User: The target is an EthD domain-containing protein from Pseudonocardia.

Target sequence: MITRFGLAPRLPGLSIPAFQHHWREIHGPIIGVLPGIRRYWQNHAIPEALPWPGFDACSEFDAEDMAAFDAMFSTEHYLTEGQADERRFVDRSRGGAVFARRIGEAVPLLDGHVRMLSFLRGDPSVLAEALAQPERGGAAAAREAFARIPEVPGVFDAVEVLWFADPAAALAHLSSEAGERDRRELAGLVFGTERVLARVHVVV

Starting nanobody, numbered sequentially along the chain: QVQLVESGGGLVQPRGSLRLSCAASGFTFRYIAMSWYRQAPGKEREMVSTISGSGSTINYSDSVKGRFTISRDNAKNTVYLHMNSLKPEDTAVYYCNAIGEFFDPWGQGTQVTVSS

A model of the two together, with the target as the first chain:
């Protein structure tokens, strides 16, 4: 199982509500019929909750392996309808991806919860070891971690996800002693971090 | 770090042939589907051909079927477009592209001109 994070800013001049509506209601169904998808979640950023991370789209796919992703995105449907629709709402020239392996157990959708996704730049092998430590996340309801596949270049090298009951709990974690400890443990191992606080829309 | 460099374009007579190359670097080429697009003067960029990372799935636009052949050499990180039976309508800038959701790396293009 490989997880792919797809990242792109919205088109200039498109409002956040219009971008999120198009992504959820129009683009999701177009993509959700592609072969090989085991999971397709859209991470919809909560506006103004955190500083803008450089992207507005944050897609999350599971598929069996890299060959499954290759087959998925080389279909006629993706190459025509999928790509054409992306040009209506995202700036593909400033996009990127991360192909990663999960560290530890998958977390099922926690209904009503929000996700704080932290995208990290560093050595993916070093980050994988650091993120495998069980004591991270403080009072978060659940925690996930991912490390980039070293052979597959990407725009980030690891992803840590914390689940909270609501945005206030997520923000409280960032300012807490536990949140400071989590960041301190990564000090010297990361040379860039971007965060998004999001609600999941399930497509597949 | 992703870089795509097209070459092999030029001026050619009708019914002639050309071979375009696209050299790729900065990603794991063998796992990534590749495509050729073209843009004629005053027209929008259109898909010409695609090839999966393994080479097992190949697509062509109707306008080039039977005349053009896409191939790849994963050891050389290179995709090719073999163009036969060229027509004046094939005159365009040809671009290679790596395929992925929200990701749009393109080369600078190579000019193909088929004299009329």
């Amino acid at each position: 199982m490989i997880t792919r994070f797809g990242l792109a800013p919205r088109l200039p001049g498109l409002s956040i509500p219009a971008f999120q509506h198009h992504w959820r209601e129009i683009h999701g169904p177009i993509i959700g019929v592609l072969p090989g998808i085991r999971r397709y979640w859209q991470n919809h950023a909560i506006p103004e909750a955190l500083p803008w991370p450089g992207f507005d789209a944050c897609s999350e796919f599971d598929a069996e392996d890299m060959a499954a992703f290759d087959a998925m995105f080389s279909t006629e449907h993706y190459l025509t309808e999928g790509q054409a629709d992306e040009r209506r709402f995202v700036d593909r020239s400033r996009g990127g991806a991360v192909f990663a392996r999960r560290i530890g157990e998958a977390v099922p959708l926690l209904d009503g919860h929000v996700r704080m996704l932290s995208f990290l730049r560093g050595d993916p092998s070093v980050l994988a070891e650091a993120l495998a430590q069980p004591e991270r996340g403080g009072a978060a309801a659940a925690r996930e971690a991912f490390a980039r596949i070293p052979e597959v270049p990407g725009v980030f090298d690891a992803v840590e996800v914390l689940w909270f009951a609501d945005p206030a709990a997520a923000l409280a974690h960032l300012s807490s002693e536990a949140g400071e400890r989590d960041r301190r443990e990564l000090a010297g191992l990361v040379f860039g971090t971007e965060r998004v606080l999001a609600r999941v829309h399930v497509v597949v | 770090q992703v870089q795509l460099v097209e070459s092999g374009g030029g001026l050619v007579q009708p019914r002639g042939s050309l071979r375009l190359s696209c050299a790729a670097s900065g990603f794991t080429f063998r796992y990534i589907a590749m495509s050729w697009y073209r843009q004629a003067p005053g027209k929008e960029r259109e898909m010409v051909s695609t090839i999966s990372g393994s080479g097992s799935t190949i697509n062509y636009s109707d306008s080039v079927k039977g005349r053009f052949t896409i191939s790849r050499d994963n050891a050389k990180n290179t995709v090719y477009l073999h163009m036969n039976s060229l027509k004046p309508e094939d005159t365009a800038v040809y671009y290679c592209n790596a395929i992925g959701e929200f990701f749009d790396p393109w080369g600078q293009g190579t000019q193909v001109t088929v004299s009329s």

Expert: All structures and changes in binding described here are computed predictions, with no measurement to confirm them.

User: What does D104E, in the binder's CDR3, do in the first trial?

Expert: It gives a large predicted gain. Asp104 lies against the target's Arg92 and forms a salt bridge with it. Glu104 keeps both contacts and adds a salt bridge to target Arg87 and a backbone-to-backbone hydrogen bond with Arg92. The extra methylene probably lets the carboxylate reach both arginines. Binder Tyr37 loses its hydrogen bond to target Gln83, but the design still becomes the template, the best so far and the base for further substitution.

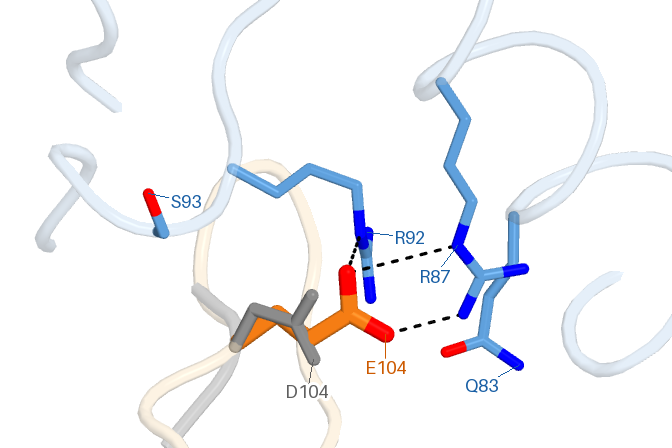
D104E, with the old side chain in gray, the new one in orange, and target Gln83, Arg87, Arg92 and Ser93 in blue. In every panel, a dashed line is a polar contact in that particular model; a bond that most other predictions lack is treated as absent in the text.

User: How does F102W, in the same loop, fare?

Expert: It underperforms the template in silico. Phe102 fills a pocket lined by target Gly6, Leu7, Ala8, Trp23, Ala57, Glu86 and Val90. Tryptophan also reaches the target's His27, Ser59 and Phe89 and hydrogen-bonds to Ser59 and the Gly6 backbone, but a backbone hydrogen bond with target Gly96 disappears. The larger ring may shift the loop at a cost the added contacts cannot repay. Phe102 stays.

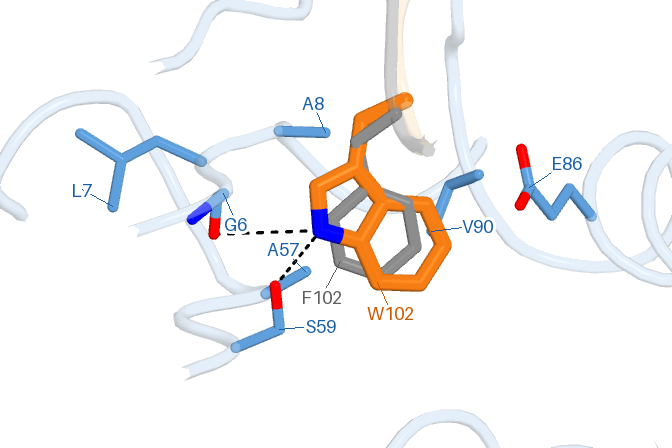
F102W among target residues including Gly6, Ala57, Ser59 and Glu86.

User: What about T28P in CDR1?

Expert: This is a far better predicted binder. Thr28 hydrogen-bonds to the backbone of target Glu151 and touches Val152. Proline gives up that bond and rests against the target's Phe99, Val152 and Pro153, while binder Ile99 gains contact with target Gln83. The nonpolar ring seems to suit this hydrophobic patch and may also stiffen CDR1. T28P joins D104E in the template.

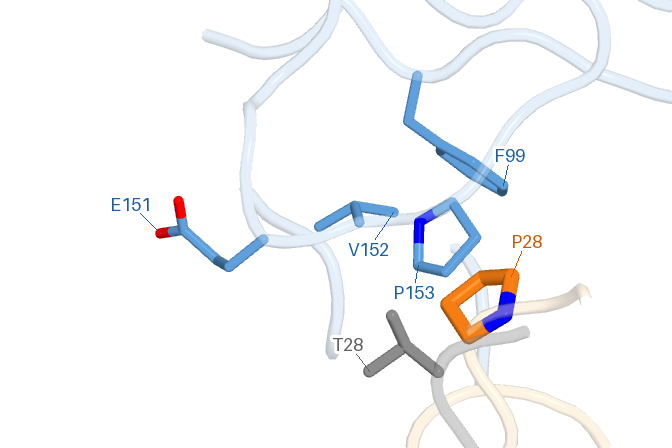
T28P beside target Phe99, Glu151, Val152 and Pro153.

User: And T50I in CDR2?

Expert: Predicted binding is essentially unchanged. Thr50 only grazes target Leu79, whereas isoleucine sits against it, and binder Pro28 picks up target Met66. Pairing isoleucine with leucine is chemically reasonable, but the added contact apparently counts for little here. The template keeps Thr50.

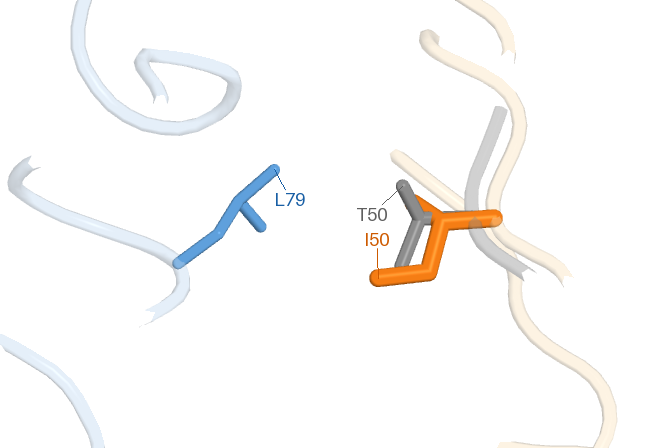
T50I next to target Leu79.

User: What happens with Y31E in CDR1?

Expert: It is predicted to weaken binding sharply. Tyr31 leans on target Met66, and so does the glutamate. Elsewhere, binder Ile99 loses target Gln83, and the backbone of binder Phe103 gains a hydrogen bond to target Arg92. A carboxylate is probably a poor substitute for a broad aromatic face against methionine, and the substitution is dropped.

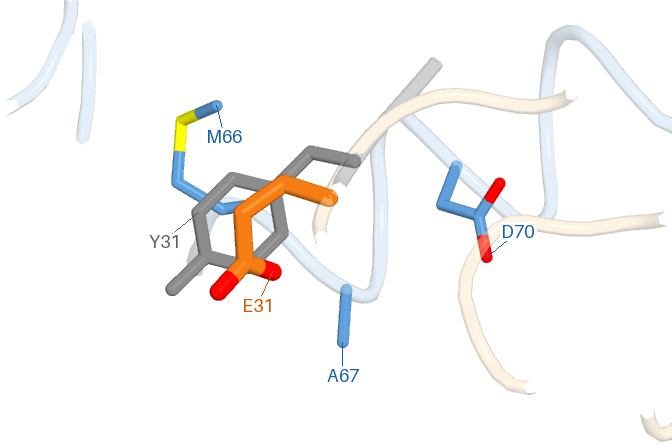
Y31E with target Met66, Ala67 and Asp70.

User: How does Y31T compare with the template?

Expert: It too brings a large predicted loss. Threonine still touches target Met66, and no other contact changes, so the contacts alone do not explain it. Because threonine is neutral, the missing ring is a likelier common cause of both losses than charge. Tyr31 remains.

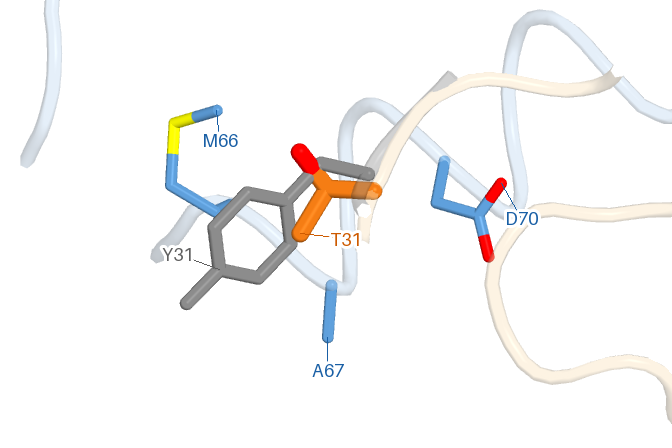
Y31T with target Met66, Ala67 and Asp70.

User: What does F103A do in CDR3?

Expert: The design is much less likely to bind, by the model. Phe103 merely brushes target Arg92, Gly95 and Gly96, and alanine settles against Gly96. Binder Thr50 gains contact with target Leu79, while binder Ile99 loses target Gln83. These small shifts hardly account for so large an effect, though the ring might help hold CDR3 in shape. Phe103 is retained.

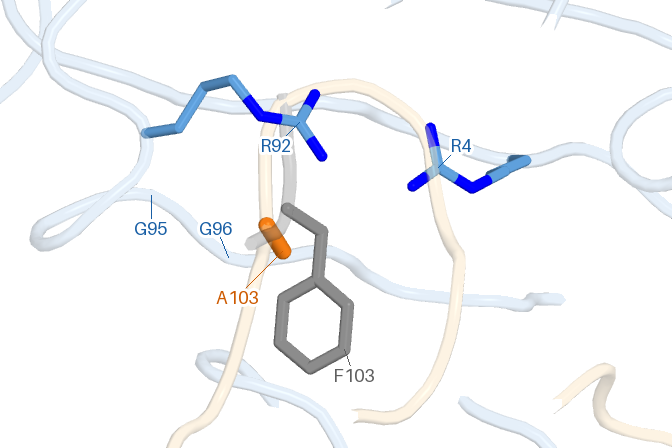
F103A near target Arg4, Arg92, Gly95 and Gly96.

User: And I99V, also in the binder's CDR3?

Expert: It performs about level with the template in silico. Ile99 contacts target Tyr78, Leu79 and Gln83, and the shorter valine keeps only Gln83. Binder Thr50 now meets Leu79, which may partly make up the difference. With no clear advantage for valine, Ile99 stays.

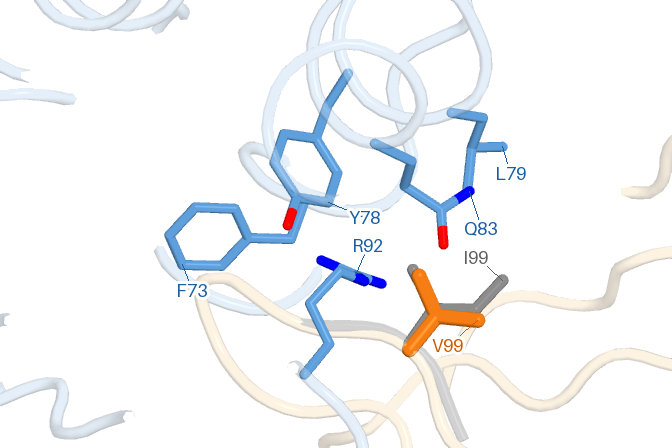
I99V among target Phe73, Tyr78, Leu79, Gln83 and Arg92.

User: What comes of G53L in CDR2?

Expert: The result is a far poorer predicted binder. Gly53 hydrogen-bonds through its backbone to target Asp70. Leucine keeps that bond and presses its side chain against Asp70, but binder Ser54 loses its own backbone bond to the aspartate. Binder Pro28 and Ile99 also part from target Phe99 and Gln83, respectively. Nonpolar bulk beside a carboxylate, or the loss of glycine's flexibility, may unsettle the wider fit. Gly53 is kept.

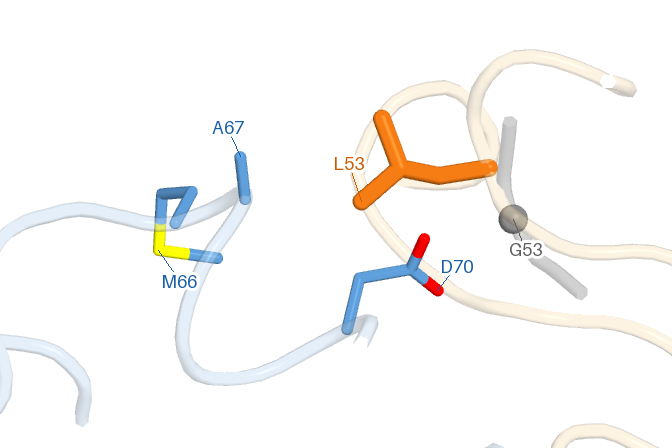
G53L beside target Met66, Ala67 and Asp70.

User: What about the neighboring substitution S52P?

Expert: It makes little difference to predicted binding. Ser52 has only glancing contact with target Asp70 and Ser74. Proline sits more closely against Ser74, and binder Pro28 gains target Met66. The loop seems to accommodate the ring without profiting from it, so the template is unchanged.

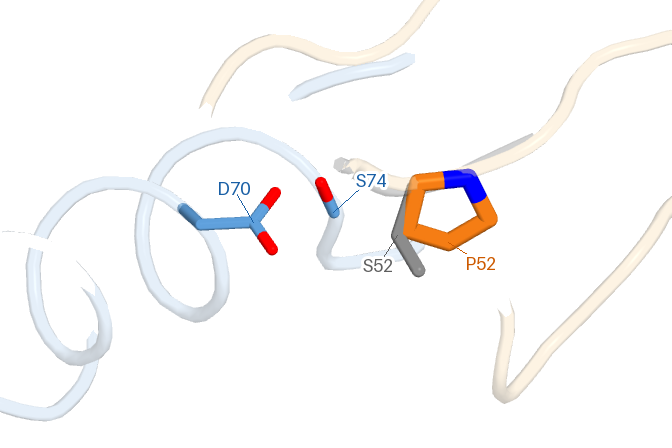
S52P with target Asp70 and Ser74.

User: Back in CDR3, how does F103Y do?

Expert: It underperforms in silico. In place of phenylalanine's light contacts with target Arg92, Gly95 and Gly96, Tyr103 makes a backbone hydrogen bond to Arg92. However, binder Pro28 loses target Phe99, and binder Ile99 loses target Gln83. The new hydroxyl finds no hydrogen-bond partner on the target. Taken with the alanine trial, this suggests a preference for a large nonpolar ring, and Phe103 stays.

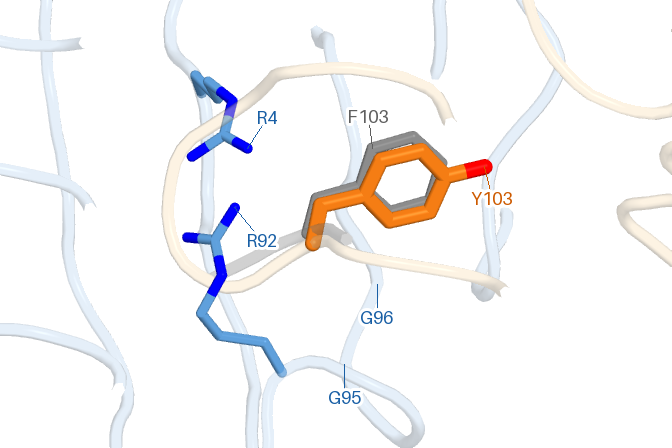
F103Y near target Arg4, Arg92, Gly95 and Gly96.

User: What is the effect of Y31F in CDR1?

Expert: By the model, it is about as likely to bind as the template. Phenylalanine lies against target Met66 just as tyrosine does. Set beside the glutamate and threonine trials, this implies that the ring matters and the hydroxyl is dispensable. The template keeps Tyr31.

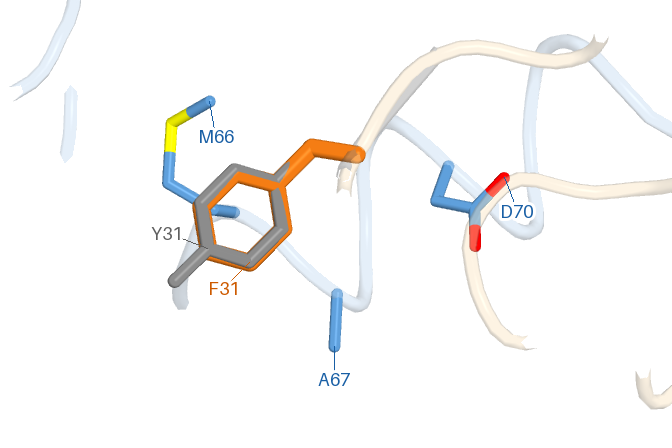
Y31F with target Met66, Ala67 and Asp70.

User: And F102Y in CDR3?

Expert: This substitution is predicted to weaken binding. Tyrosine keeps most of Phe102's pocket contacts, but trades nonpolar contact with target Trp23 for a hydrogen bond. Backbone hydrogen bonds form from Tyr102 to target Gly96 and from binder Phe103 to target Arg92, while binder Ile99 loses target Gln83. As with tryptophan, burying a larger, more polar side chain may cost more than new bonds return. Phe102 remains.

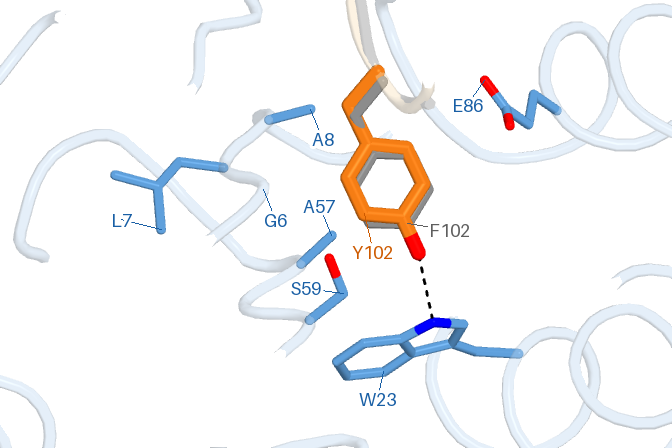
F102Y among target residues including Gly6, Trp23, Ala57 and Glu86.

User: How does P28Y in CDR1 turn out?

Expert: It gives a predicted loss. Pro28 touches target Phe99, Val152 and Pro153, whereas tyrosine meets only Glu151 and Val152. Binder Ile99 and Phe102 also lose target Gln83 and Trp23, respectively. The compact proline probably fits this patch better than a long aromatic side chain, and it is retained.

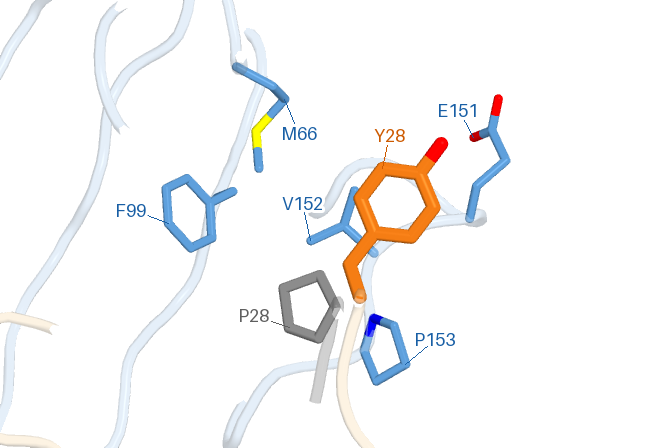
P28Y beside target Met66, Phe99, Glu151, Val152 and Pro153.

User: What does A33P do in the same loop?

Expert: It outperforms the template in silico. Ala33 scarcely reaches target Asp70 and Ser74, while proline nestles against Phe73 and Ser74 on a target helix. Binder Thr50 gains contact with target Leu79. Binder Ile99 loses target Gln83, so that contact appears inessential. The ring plausibly fills a small gap and steadies the loop, and A33P enters the template.

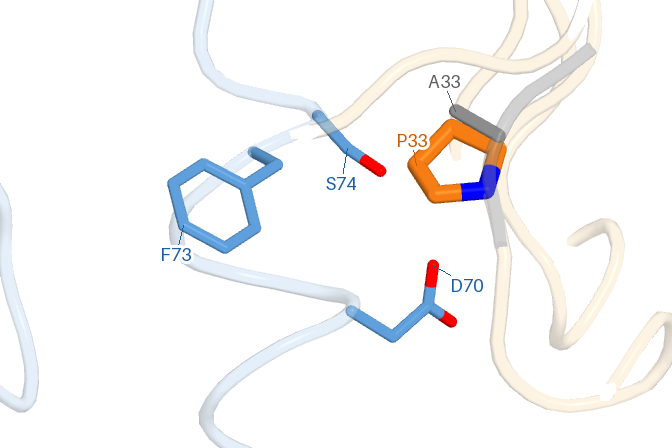
A33P against target Asp70, Phe73 and Ser74.

User: Which design is best overall?

Expert: The one carrying T28P, A33P and D104E. It is a far better predicted binder than the starting nanobody, and its interface is modelled with confidence.

Final sequence: QVQLVESGGGLVQPRGSLRLSCAASGFPFRYIPMSWYRQAPGKEREMVSTISGSGSTINYSDSVKGRFTISRDNAKNTVYLHMNSLKPEDTAVYYCNAIGEFFEPWGQGTQVTVSS

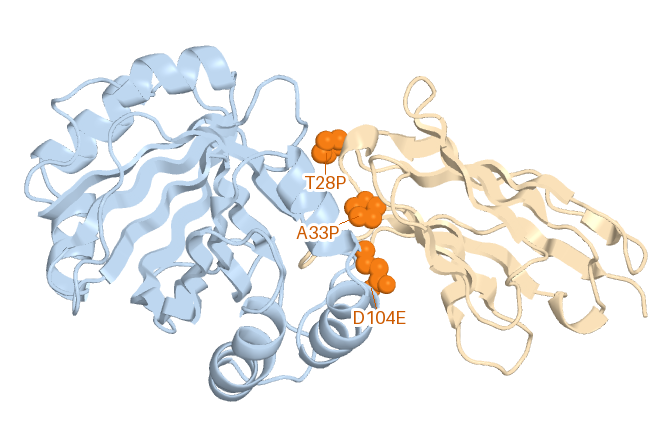
The final complex, with the target in pale blue, the binder in pale orange, and the side chains from T28P, A33P and D104E as orange spheres.

User: What does this target want from a binder?

Expert: The predictions favor an interface centered on CDR3, with Phe102 in the pocket around target Leu7, Trp23 and Val90, and Glu104 bridging target Arg87 and Arg92. Binder Glu101, never varied, forms a salt bridge with target Arg4 and lies against Phe61 and Phe73. Phenylalanine is preferred at binder position 103 despite little direct contact, while position 99 accepts isoleucine or valine.

In CDR1, they favor prolines at 28 and 33, facing the target's Val152 patch and Phe73 helix, and an aromatic ring at 31 against target Met66. In CDR2, they favor keeping Gly53 beside target Asp70, while isoleucine at 50 and proline at 52 are merely tolerated.

The predictions argue against larger, more polar rings at binder positions 102 and 103, removing the ring at 31 or 103, and bulky side chains at 28 or 53, even when such substitutions add hydrogen bonds.